The target was 7,8-dihydroneopterin aldolase from Actinomycetes.

Target sequence: MVNQGFEGFDRITLTGVEALGYHGVLPSERENGQPFIVDVVLHAEIRQAGRTDDLDHTVDYSEVADTIVAAITGQPLNLIEALAQRIAESIFALESATRTNVSVVEVTVHKPQAPINVPFSDVSVTIVRVR

Starting antibody Fv, numbered sequentially along each chain: VH: DVQLQESGPSLVKPSQTLSLTCSVTGDSISNNAWSWIRKFPGNRLEYMGYVLNLDRARYNPSLKSRISITRDTSKNQYYLDLNSVTTEDTATYYCANVGGRYWGQGTLVTVSA VL: DIVLTQSPATLSVTPGNSVSLSCRASQSVGGSLHWYQQKSHESPRLLIKATSTLLSGIPSRFSGSGSGTDFTLSINSVETEDFGMYFCQQQYGFPFTFGGGTKLEIK

In silico complex, binder last:
């Protein structure tokens, strides 16, 4: 078996989508909120978009960004793993993602202001979801 | 109990840089995201930007490259620098956390010749 | 930028009466709409976050409602301490923006 699933898809990367959210388990997180930063990588069939220069043959990057912001600013969740899962599910539900056969969504959620008692630079979770 | 206090000049000449300090007590600045907000004469509020850990900052596009927000964890302070000011930058400047629970008392900065 | 339009600009009320303040967004902000009170010579005070969540220490006569583009701050039985400016703020899209304010004053 050749590594066909890996080689058969192009990738779309959207980095650094940032919004204020209230995710977390602590009362202070639910009260104060904090910015979350999200990166996504979509594995999709976009060869036709490259050949035709047609927006209808690719993923709508604005829709993806709006989906991420809606998840970050939405109803609070306890875990950034759950936020990442919600983002992946929402991206898969986009019409443009279905149209371009998005098969893999990689989501990274950064929580740089996480209330951790030791010095640190960042906390993040990366998930990979396949359909 | 978290408290914020703005400090800096009350009068700045056009074309100069406006520099303000926000001193934070009662918590480490690493535990929140911190912002600058200003109120113009006539009650219009403008969100200027915020700063996170790792010198990550986000700025209102209306301020273009004139704005810089930085922090110093050893002093538990964060700063506003606004370059090339004009009389239109006359406002009361507030430091606040991004979530809006904590605000400084505000400092009026007048830009005039 | 997302524009927030507050109405009315000024609202005169006799203490004891109830009022509603309107905030309308130029596009959907989901539920990411907050309400502040600012009295003369004071800093803004967050009253309600995320449309309807009342902050600790804020009197229960304050409530918020709405979604998407249309939001309301309600004050049931206004007290003399409630007079001042009220601002809405959205934190859905950056830059975050404020409404122009409603002045609540004694009739």
């Amino acid at each position: 078996m050749v590594n066909q699933g890996f080689e058969g898809f192009d990738r779309i990367t959207l980095t650094g989508v940032e919004a204020l959210g209230y995710h977390g388990v602590l009362p202070s997180e639910r009260e104060n909120g904090q910015p979350f930063i999200v990166d996504v990588v979509l594995h999709a069939e976009i060869r036709q978009a490259g050949r035709t220069d047609d927006l209808d043959h690719t993923v709508d990057y604005s829709e993806v960004a709006d989906t991420i912001v809606a998840a970050i600013t939405g109803q609070p969740l306890n875990l950034i793993e759950a936020l990442a899962q919600r983002i992946a599910e929402s991206i898969f539900a986009l019409e443009s993602a279905t149209r371009t056969n998005v098969s893999v969504v990689e989501v990274t959620v950064h929580k740089p202001q996480a209330p951790i008692n030791v010095p640190f630079s960042d906390v993040s979770v990366t998930i990979v979801r396949v359909r | 109990d978290v408290q914020l206090q703005e400090s800096g000049p009350s009068l700045v000449k056009p074309s100069q840089t406006l520099s303000l300090t926000c001193s934070v007590t009662g918590d480490s600045i690493s535990n929140n995201a911190w912002s600058w907000i200003r109120k113009f004469p006539g009650n219009r509020l403008e969100y200027m930007g915020y700063v996170l850990n790792l010198d990550r900052a986000r700025y209102n596009p209306s301020l273009k490259s004139r704005i810089s927000i930085t922090r110093d964890t050893s002093k538990n302070q964060y700063y506003l620098d606004l370059n090339s000011v004009t009389t239109e930058d006359t406002a009361t400047y507030y430091c606040a956390n991004v979530g809006g629970r904590y605000w400084g008392q505000g400092t009026l900065v007048t830009v005039s010749a | 930028d997302i524009v927030l339009t507050q109405s009315p600009a000024t609202l005169s009320v006799t203490p004891g009466n109830s009022v509603s303040l309107s905030c309308r967004a130029s596009q959907s902000v989901g539920g990411s709409l907050h309400w502040y009170q600012q009295k003369s010579h004071e800093s803004p005070r967050l009253l309600i976050k995320a449309t309807s969540t009342l902050l600790s220490g804020i009197p229960s006569r304050f409530s918020g409602s709405g979604s998407g583009t249309d939001f309301t701050l309600s004050i049931n039985s206004v007290e003399t301490e409630d007079f001042g400016m009220y601002f809405c703020q959205q934190q859905y899209g950056f830059p975050f923006t404020f409404g122009g304010g409603t002045k609540l004053e004694i009739k």

All structures and binding effects described here were predicted by computation, and none is an experimental finding.

In round 1, the binder carrying heavy-chain p.Asn31Ile/p.Leu52Asn/p.Asn53Gly was predicted to bind far worse than the starting design. No reliable pose emerged. In CDR-H2, Leu52 had rested against target Pro35 and Gln113, while Asn53 had hydrogen-bonded to Gln113 and the Pro112 backbone. Losing that nonpolar surface and amide probably mattered more than replacing CDR-H1 Asn31, which had no steady contact.

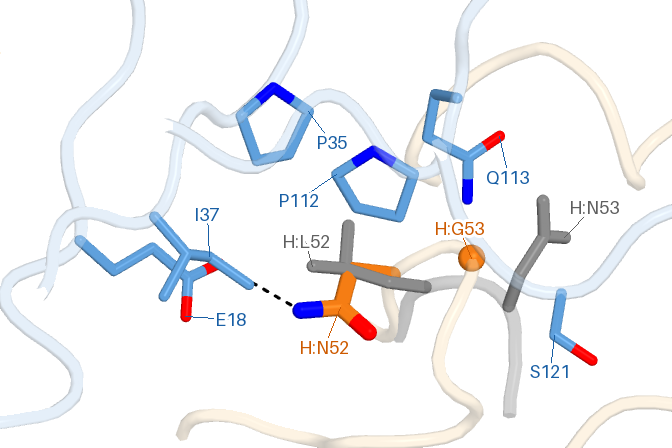
Heavy-chain p.Leu52Asn/p.Asn53Gly near target Pro35, Pro112 and Gln113, with old side chains gray, new ones orange and target residues blue. Throughout, dashed lines are the polar contacts of just the one model drawn; the description keeps to bonds found in a majority of the models.

In round 2, light-chain p.Phe94Leu, taken alone, was expected to tighten binding, and it became the running best. Neither side chain at this CDR-L3 position touched the target steadily, so the benefit may have been indirect. Elsewhere, heavy-chain Arg56 gained a salt bridge to target Asp122, while heavy-chain Val98 lost contact with target Leu20.

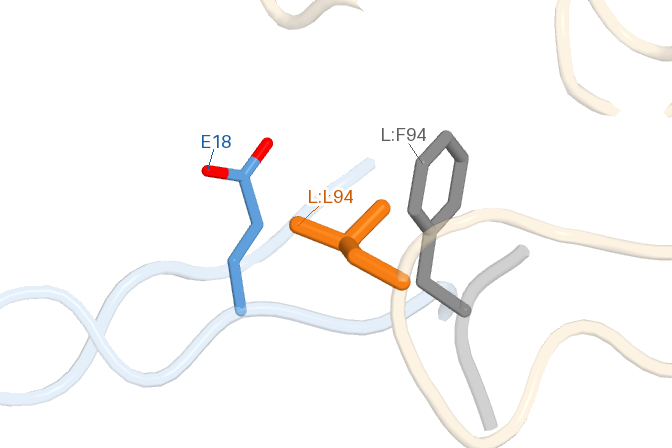
Light-chain p.Phe94Leu near target Glu18.

For round 3's heavy-chain p.Tyr50Phe with light-chain p.Lys49Arg/p.Tyr92Lys, predicted binding fell far below the running best. The model could not place this variant confidently. CDR-H2 Tyr50 had hydrogen-bonded to target Glu18, which phenylalanine's side chain cannot do. Framework Lys49 had lain against target Tyr22 and bonded to the Arg30 and Glu31 backbone, and CDR-L3 Tyr92 had covered target Val69. Any of these edits could have been responsible.

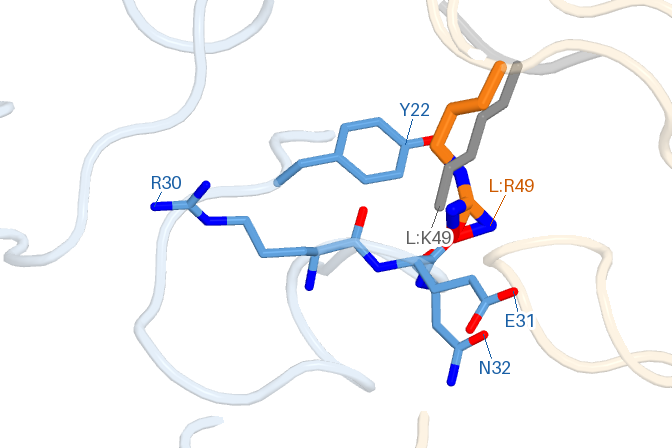
Light-chain p.Lys49Arg near target Tyr22, Arg30, Glu31 and Asn32.

When light-chain p.Gln91Pro was applied in round 4, modelled binding weakened sharply. Gln91, in CDR-L3, had leaned on target Leu20, and the variant had no dependable pose. Proline shortens the side chain and constrains the backbone, so it may have both removed that contact and distorted the loop.

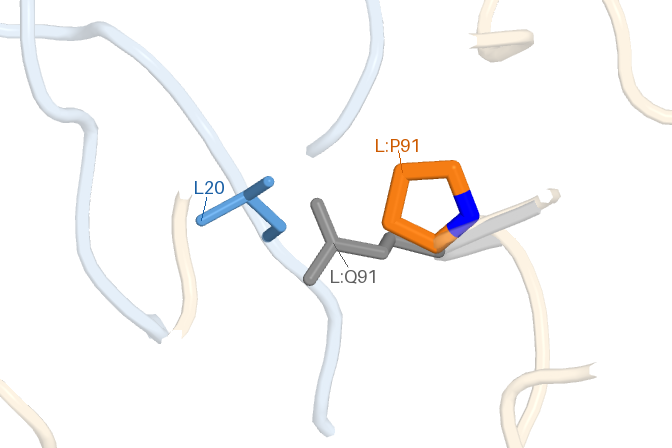
Light-chain p.Gln91Pro beside target Leu20.

In round 5, calculations indicated that heavy-chain p.Leu52Met/p.Arg58Asn with light-chain p.Leu55Gln favored complex formation, and this became the running best. Met52 kept target Pro35 and Gln113 and also reached Pro112, plausibly through its longer, flexible chain. Asn58, also in CDR-H2, gave up a salt bridge and only grazed target Glu18. CDR-L2 position 55 made no steady contact either way.

Heavy-chain Val98 regained target Leu20, and heavy-chain Gly99 formed a backbone-to-backbone hydrogen bond with target Asn32. Light-chain Ser32 loosened from target Thr73, and light-chain Lys49 lost its bond to target Arg30. No edit could be credited individually.

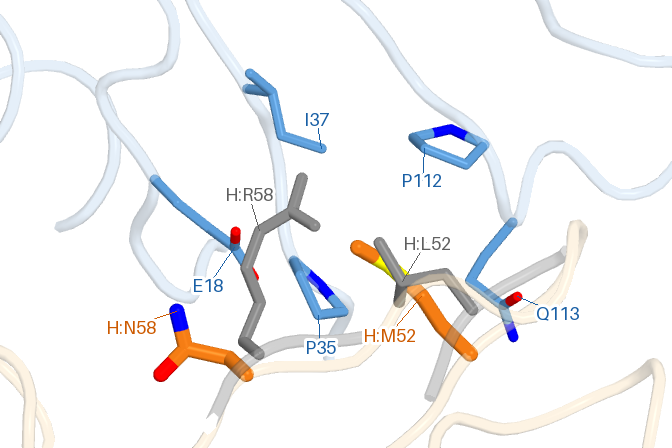
Heavy-chain p.Leu52Met/p.Arg58Asn near target Glu18, Pro35, Pro112 and Gln113.

In round 6, the binder carrying heavy-chain p.Tyr50Phe/p.Leu54Gly/p.Tyr102Phe was predicted to underperform the running best by a wide margin. Its placement was uncertain. The hydroxyl that bonded to target Glu18 was again removed, as was the CDR-H2 leucine resting on target Ser121. CDR-H3 Tyr102 had only brushed target Asn32, making it a less likely cause.

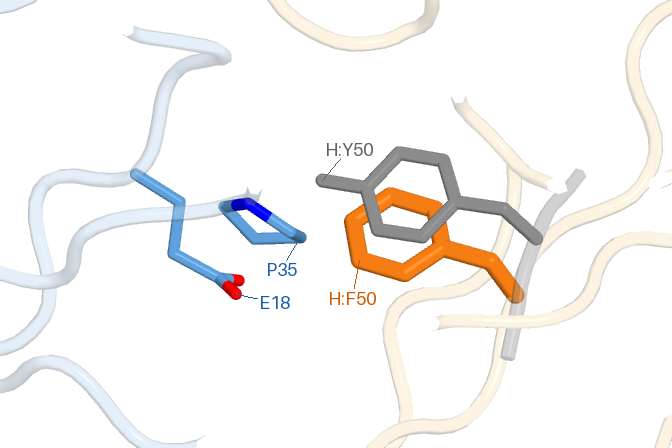
Heavy-chain p.Tyr50Phe near target Glu18 and Pro35.

In round 7, heavy-chain p.Asn32Asp/p.Tyr102Trp with light-chain p.Tyr92Asn was expected to bind much less tightly than the running best. No convincing complex formed. Tyr92 had by then spread across target Val69, Ala70 and Thr73, a helical patch that a small amide would probably cover poorly. The edits also charged CDR-H1 position 32, which had contacted target Asn32 and Gln113, and enlarged position 102.

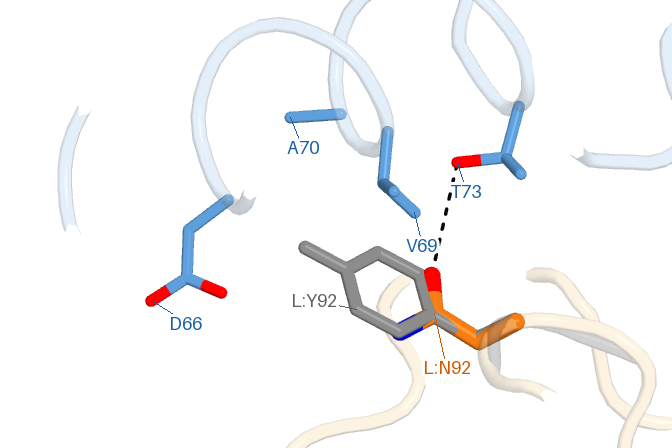
Light-chain p.Tyr92Asn near target Asp66, Val69, Ala70 and Thr73.

For round 8's heavy-chain p.Tyr50Trp/p.Asn53Tyr/p.Gly99Ile, computed binding strength shrank greatly. The pose was unresolved, but crowding was a plausible cause. Larger side chains had replaced the hydrogen-bonding partners of target Glu18 and Gln113, as well as the CDR-H3 glycine whose backbone met target Asn32.

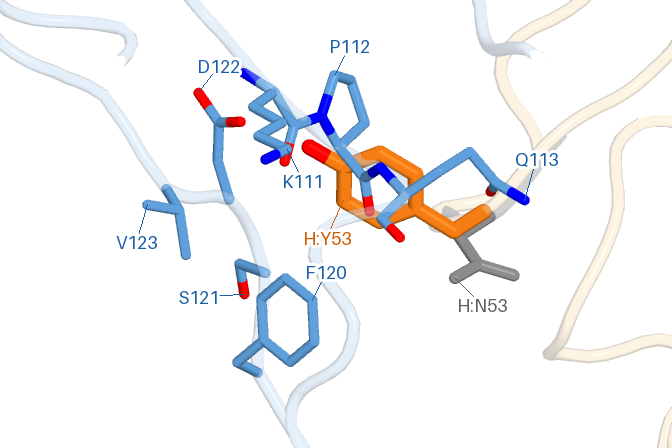
Heavy-chain p.Asn53Tyr, overlaid on the earlier design's pose, near target Pro112, Gln113 and Ser121.

When heavy-chain p.Asn53Thr/p.Arg56Lys/p.Asn97Lys was applied in round 9, the predicted association became much weaker. No trustworthy pose remained. Threonine may have been too short to reproduce Asn53's bonding to target Gln113. Lys56 kept the charge but lacked the flat guanidinium of the CDR-H2 arginine, which had contacted target Pro112 and paired with Asp122. Lys97 added charge in CDR-H3, where asparagine had skimmed target Asn32.

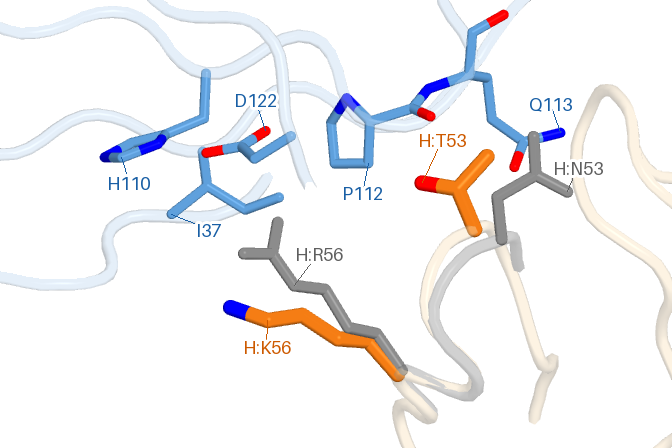
Heavy-chain p.Asn53Thr/p.Arg56Lys, overlaid on the earlier design's pose, near target Pro112, Gln113 and Asp122.

In round 10, calculations indicated that heavy-chain p.Leu54Glu with light-chain p.Ser32Thr strongly disfavored complex formation. The variant could not be positioned reliably. Replacing the leucine against target Ser121 would have put an acid near target Asp122, perhaps causing repulsion. CDR-L1 Ser32 had scarcely reached target Thr73, though threonine's extra methyl could also have contributed.

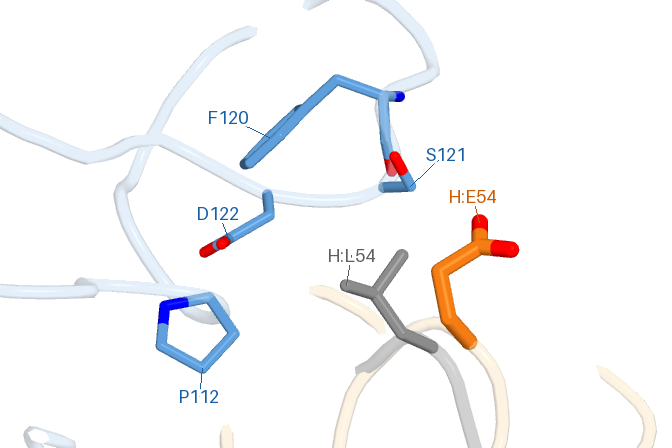
Heavy-chain p.Leu54Glu near target Pro112, Phe120, Ser121 and Asp122.

In round 11, the binder carrying heavy-chain p.Leu54Arg was predicted to underperform the running best. Arginine kept the contact with target Ser121 and added hydrogen bonds to the backbone of Pro112, Phe120 and Ser121. Those bonds may not have repaid the cost of stripping water from a charged group and immobilizing a long side chain.

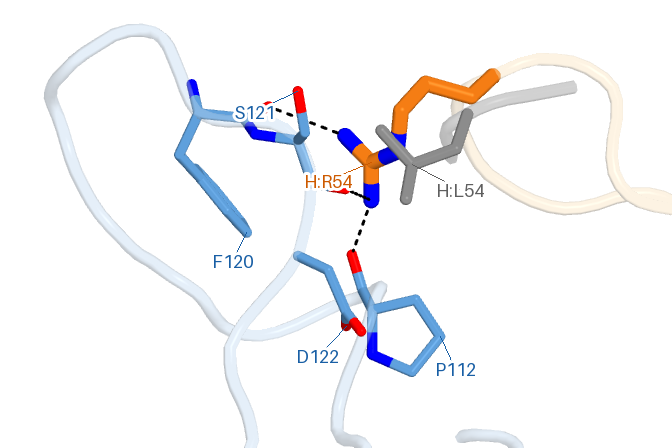
Heavy-chain p.Leu54Arg near target Pro112, Phe120 and Ser121.

In round 12, heavy-chain p.Met52Thr/p.Asn97Leu/p.Val98Leu was expected to bind about as tightly as the running best, and it was not carried forward. Thr52 retained target Pro35 and Gln113 but lost Pro112. In CDR-H3, Leu97 settled against target Asn32, and Leu98 extended from Leu20 to Gln34 and Pro35. Heavy-chain Asn32 and Arg101 gained hydrogen bonds to target Asn32, and heavy-chain Ser30 to Gln113, while Gly99 lost its backbone bond. Gains and losses may have cancelled.

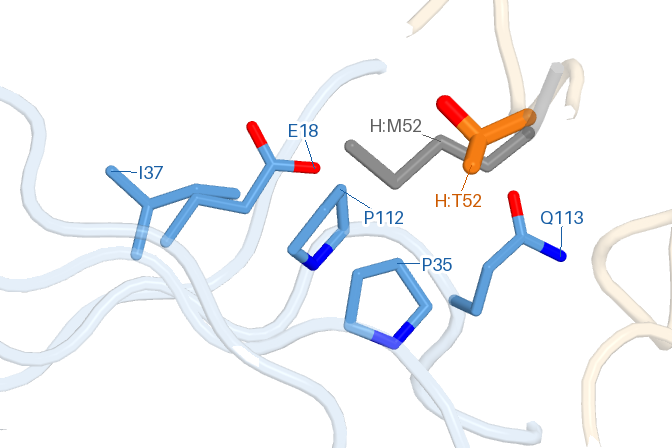
Heavy-chain p.Met52Thr near target Pro35, Pro112 and Gln113.

For round 13's heavy-chain p.Asn32Tyr/p.Leu54Gly with light-chain p.Tyr92Glu, modelled binding dropped steeply. No binding mode was well defined. The edits added bulk beside target Asn32, removed the side chain against Ser121, and exchanged the ring covering Val69, Ala70 and Thr73 for a carboxylate. That acid seemed ill suited to a largely nonpolar patch near target Asp66, although its effect was not isolated.

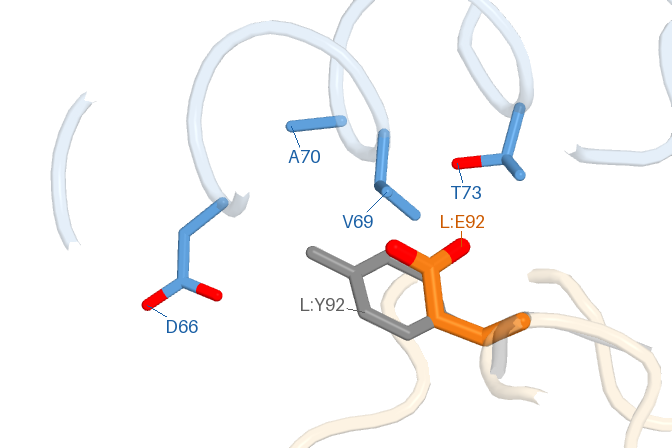
Light-chain p.Tyr92Glu, overlaid on the earlier design's pose, near target Asp66, Val69, Ala70 and Thr73.

When light-chain p.Ser32Ala/p.Phe96Leu was applied in round 14, predicted binding strengthened, giving a new running best. Position 32 still only grazed target Thr73, and CDR-L3 position 96 only grazed Leu20. The gains lay in the heavy chain: Tyr50 reached target Leu20, Asn58 settled against Glu18, and the Ser30 backbone bonded to Gln113. The smaller side chains may have let the antibody seat more closely.

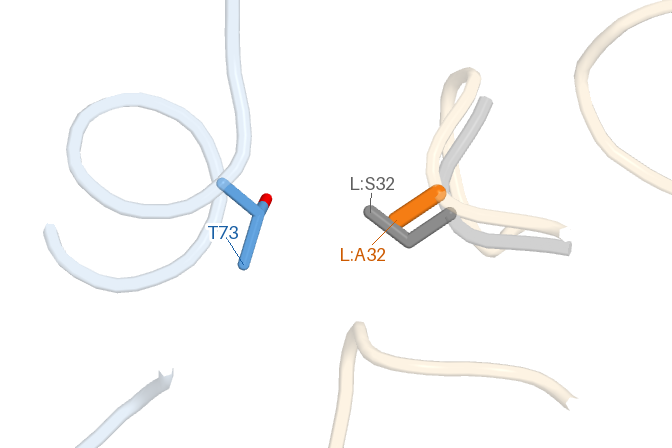
Light-chain p.Ser32Ala beside target Thr73.

In round 15, calculations indicated that heavy-chain p.Leu54Asp strongly disfavored complex formation. Leucine's contact with target Ser121 gave way to no credible pose. Since arginine had also fared worse, this site probably preferred an uncharged side chain, with nearby target Asp122 perhaps making an acid especially costly.

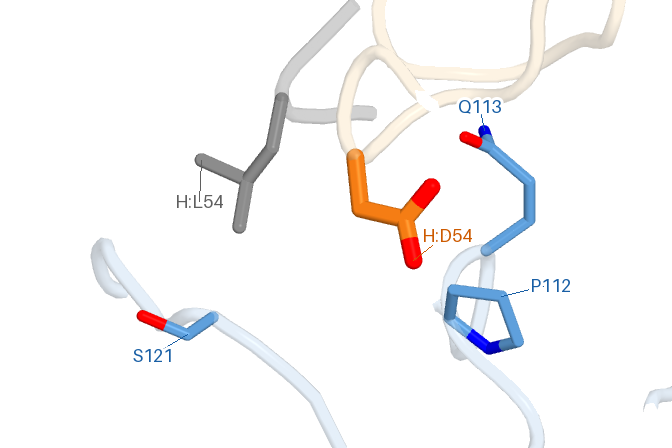
Heavy-chain p.Leu54Asp, overlaid on the earlier design's pose, near target Pro112, Gln113 and Ser121.

The best design overall came from round 14 and carried heavy-chain p.Leu52Met/p.Arg58Asn and light-chain p.Ser32Ala/p.Leu55Gln/p.Phe94Leu/p.Phe96Leu. It had a confidently modelled interface and was predicted to bind far better than the start.

Final sequence: VH: DVQLQESGPSLVKPSQTLSLTCSVTGDSISNNAWSWIRKFPGNRLEYMGYVMNLDRANYNPSLKSRISITRDTSKNQYYLDLNSVTTEDTATYYCANVGGRYWGQGTLVTVSA VL: DIVLTQSPATLSVTPGNSVSLSCRASQSVGGALHWYQQKSHESPRLLIKATSTLQSGIPSRFSGSGSGTDFTLSINSVETEDFGMYFCQQQYGLPLTFGGGTKLEIK

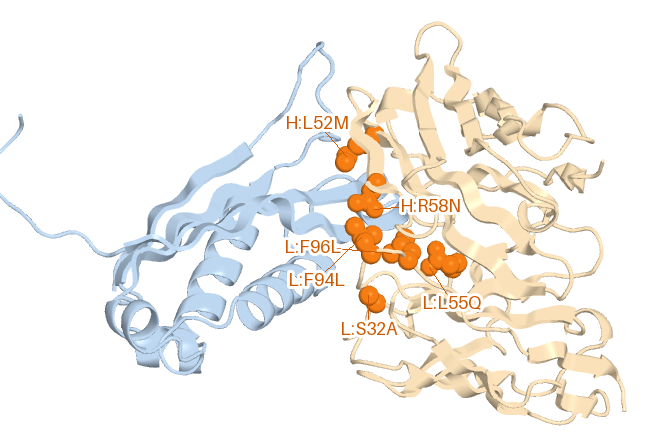
The final complex, with the target pale blue, the binder pale orange and side chains differing from the start as orange spheres.

The predictions favored an interface built around heavy-chain CDR-H2. It offered Tyr50's hydroxyl to target Glu18, a flexible nonpolar Met52 to Pro35 and Pro112, Asn53's amide to Pro112 and Gln113, an uncharged Leu54 to Ser121, and Arg56's positive charge to Asp122. Heavy-chain Asn32 and Gly99 supplied backbone hydrogen bonds, Val98 covered target Leu20, and Arg101 paired with target Glu31. From the light chain, the favored design presented Lys49 to the target's Arg30 and Glu31 backbone, Gln91 to Leu20 and Tyr22, and an aromatic Tyr92 to the Val69 helix. Smaller nonpolar residues at light-chain 32, 94 and 96 accompanied predicted gains, with Leu94 ultimately touching target Glu18.

The clearest things to avoid were charge at heavy-chain 54 and proline at light-chain 91, each disfavored on its own. Every variant that replaced heavy-chain Asn32, Tyr50 or Asn53, or light-chain Tyr92, also fared far worse in the predictions, but always alongside other edits, so the case for keeping each was less certain.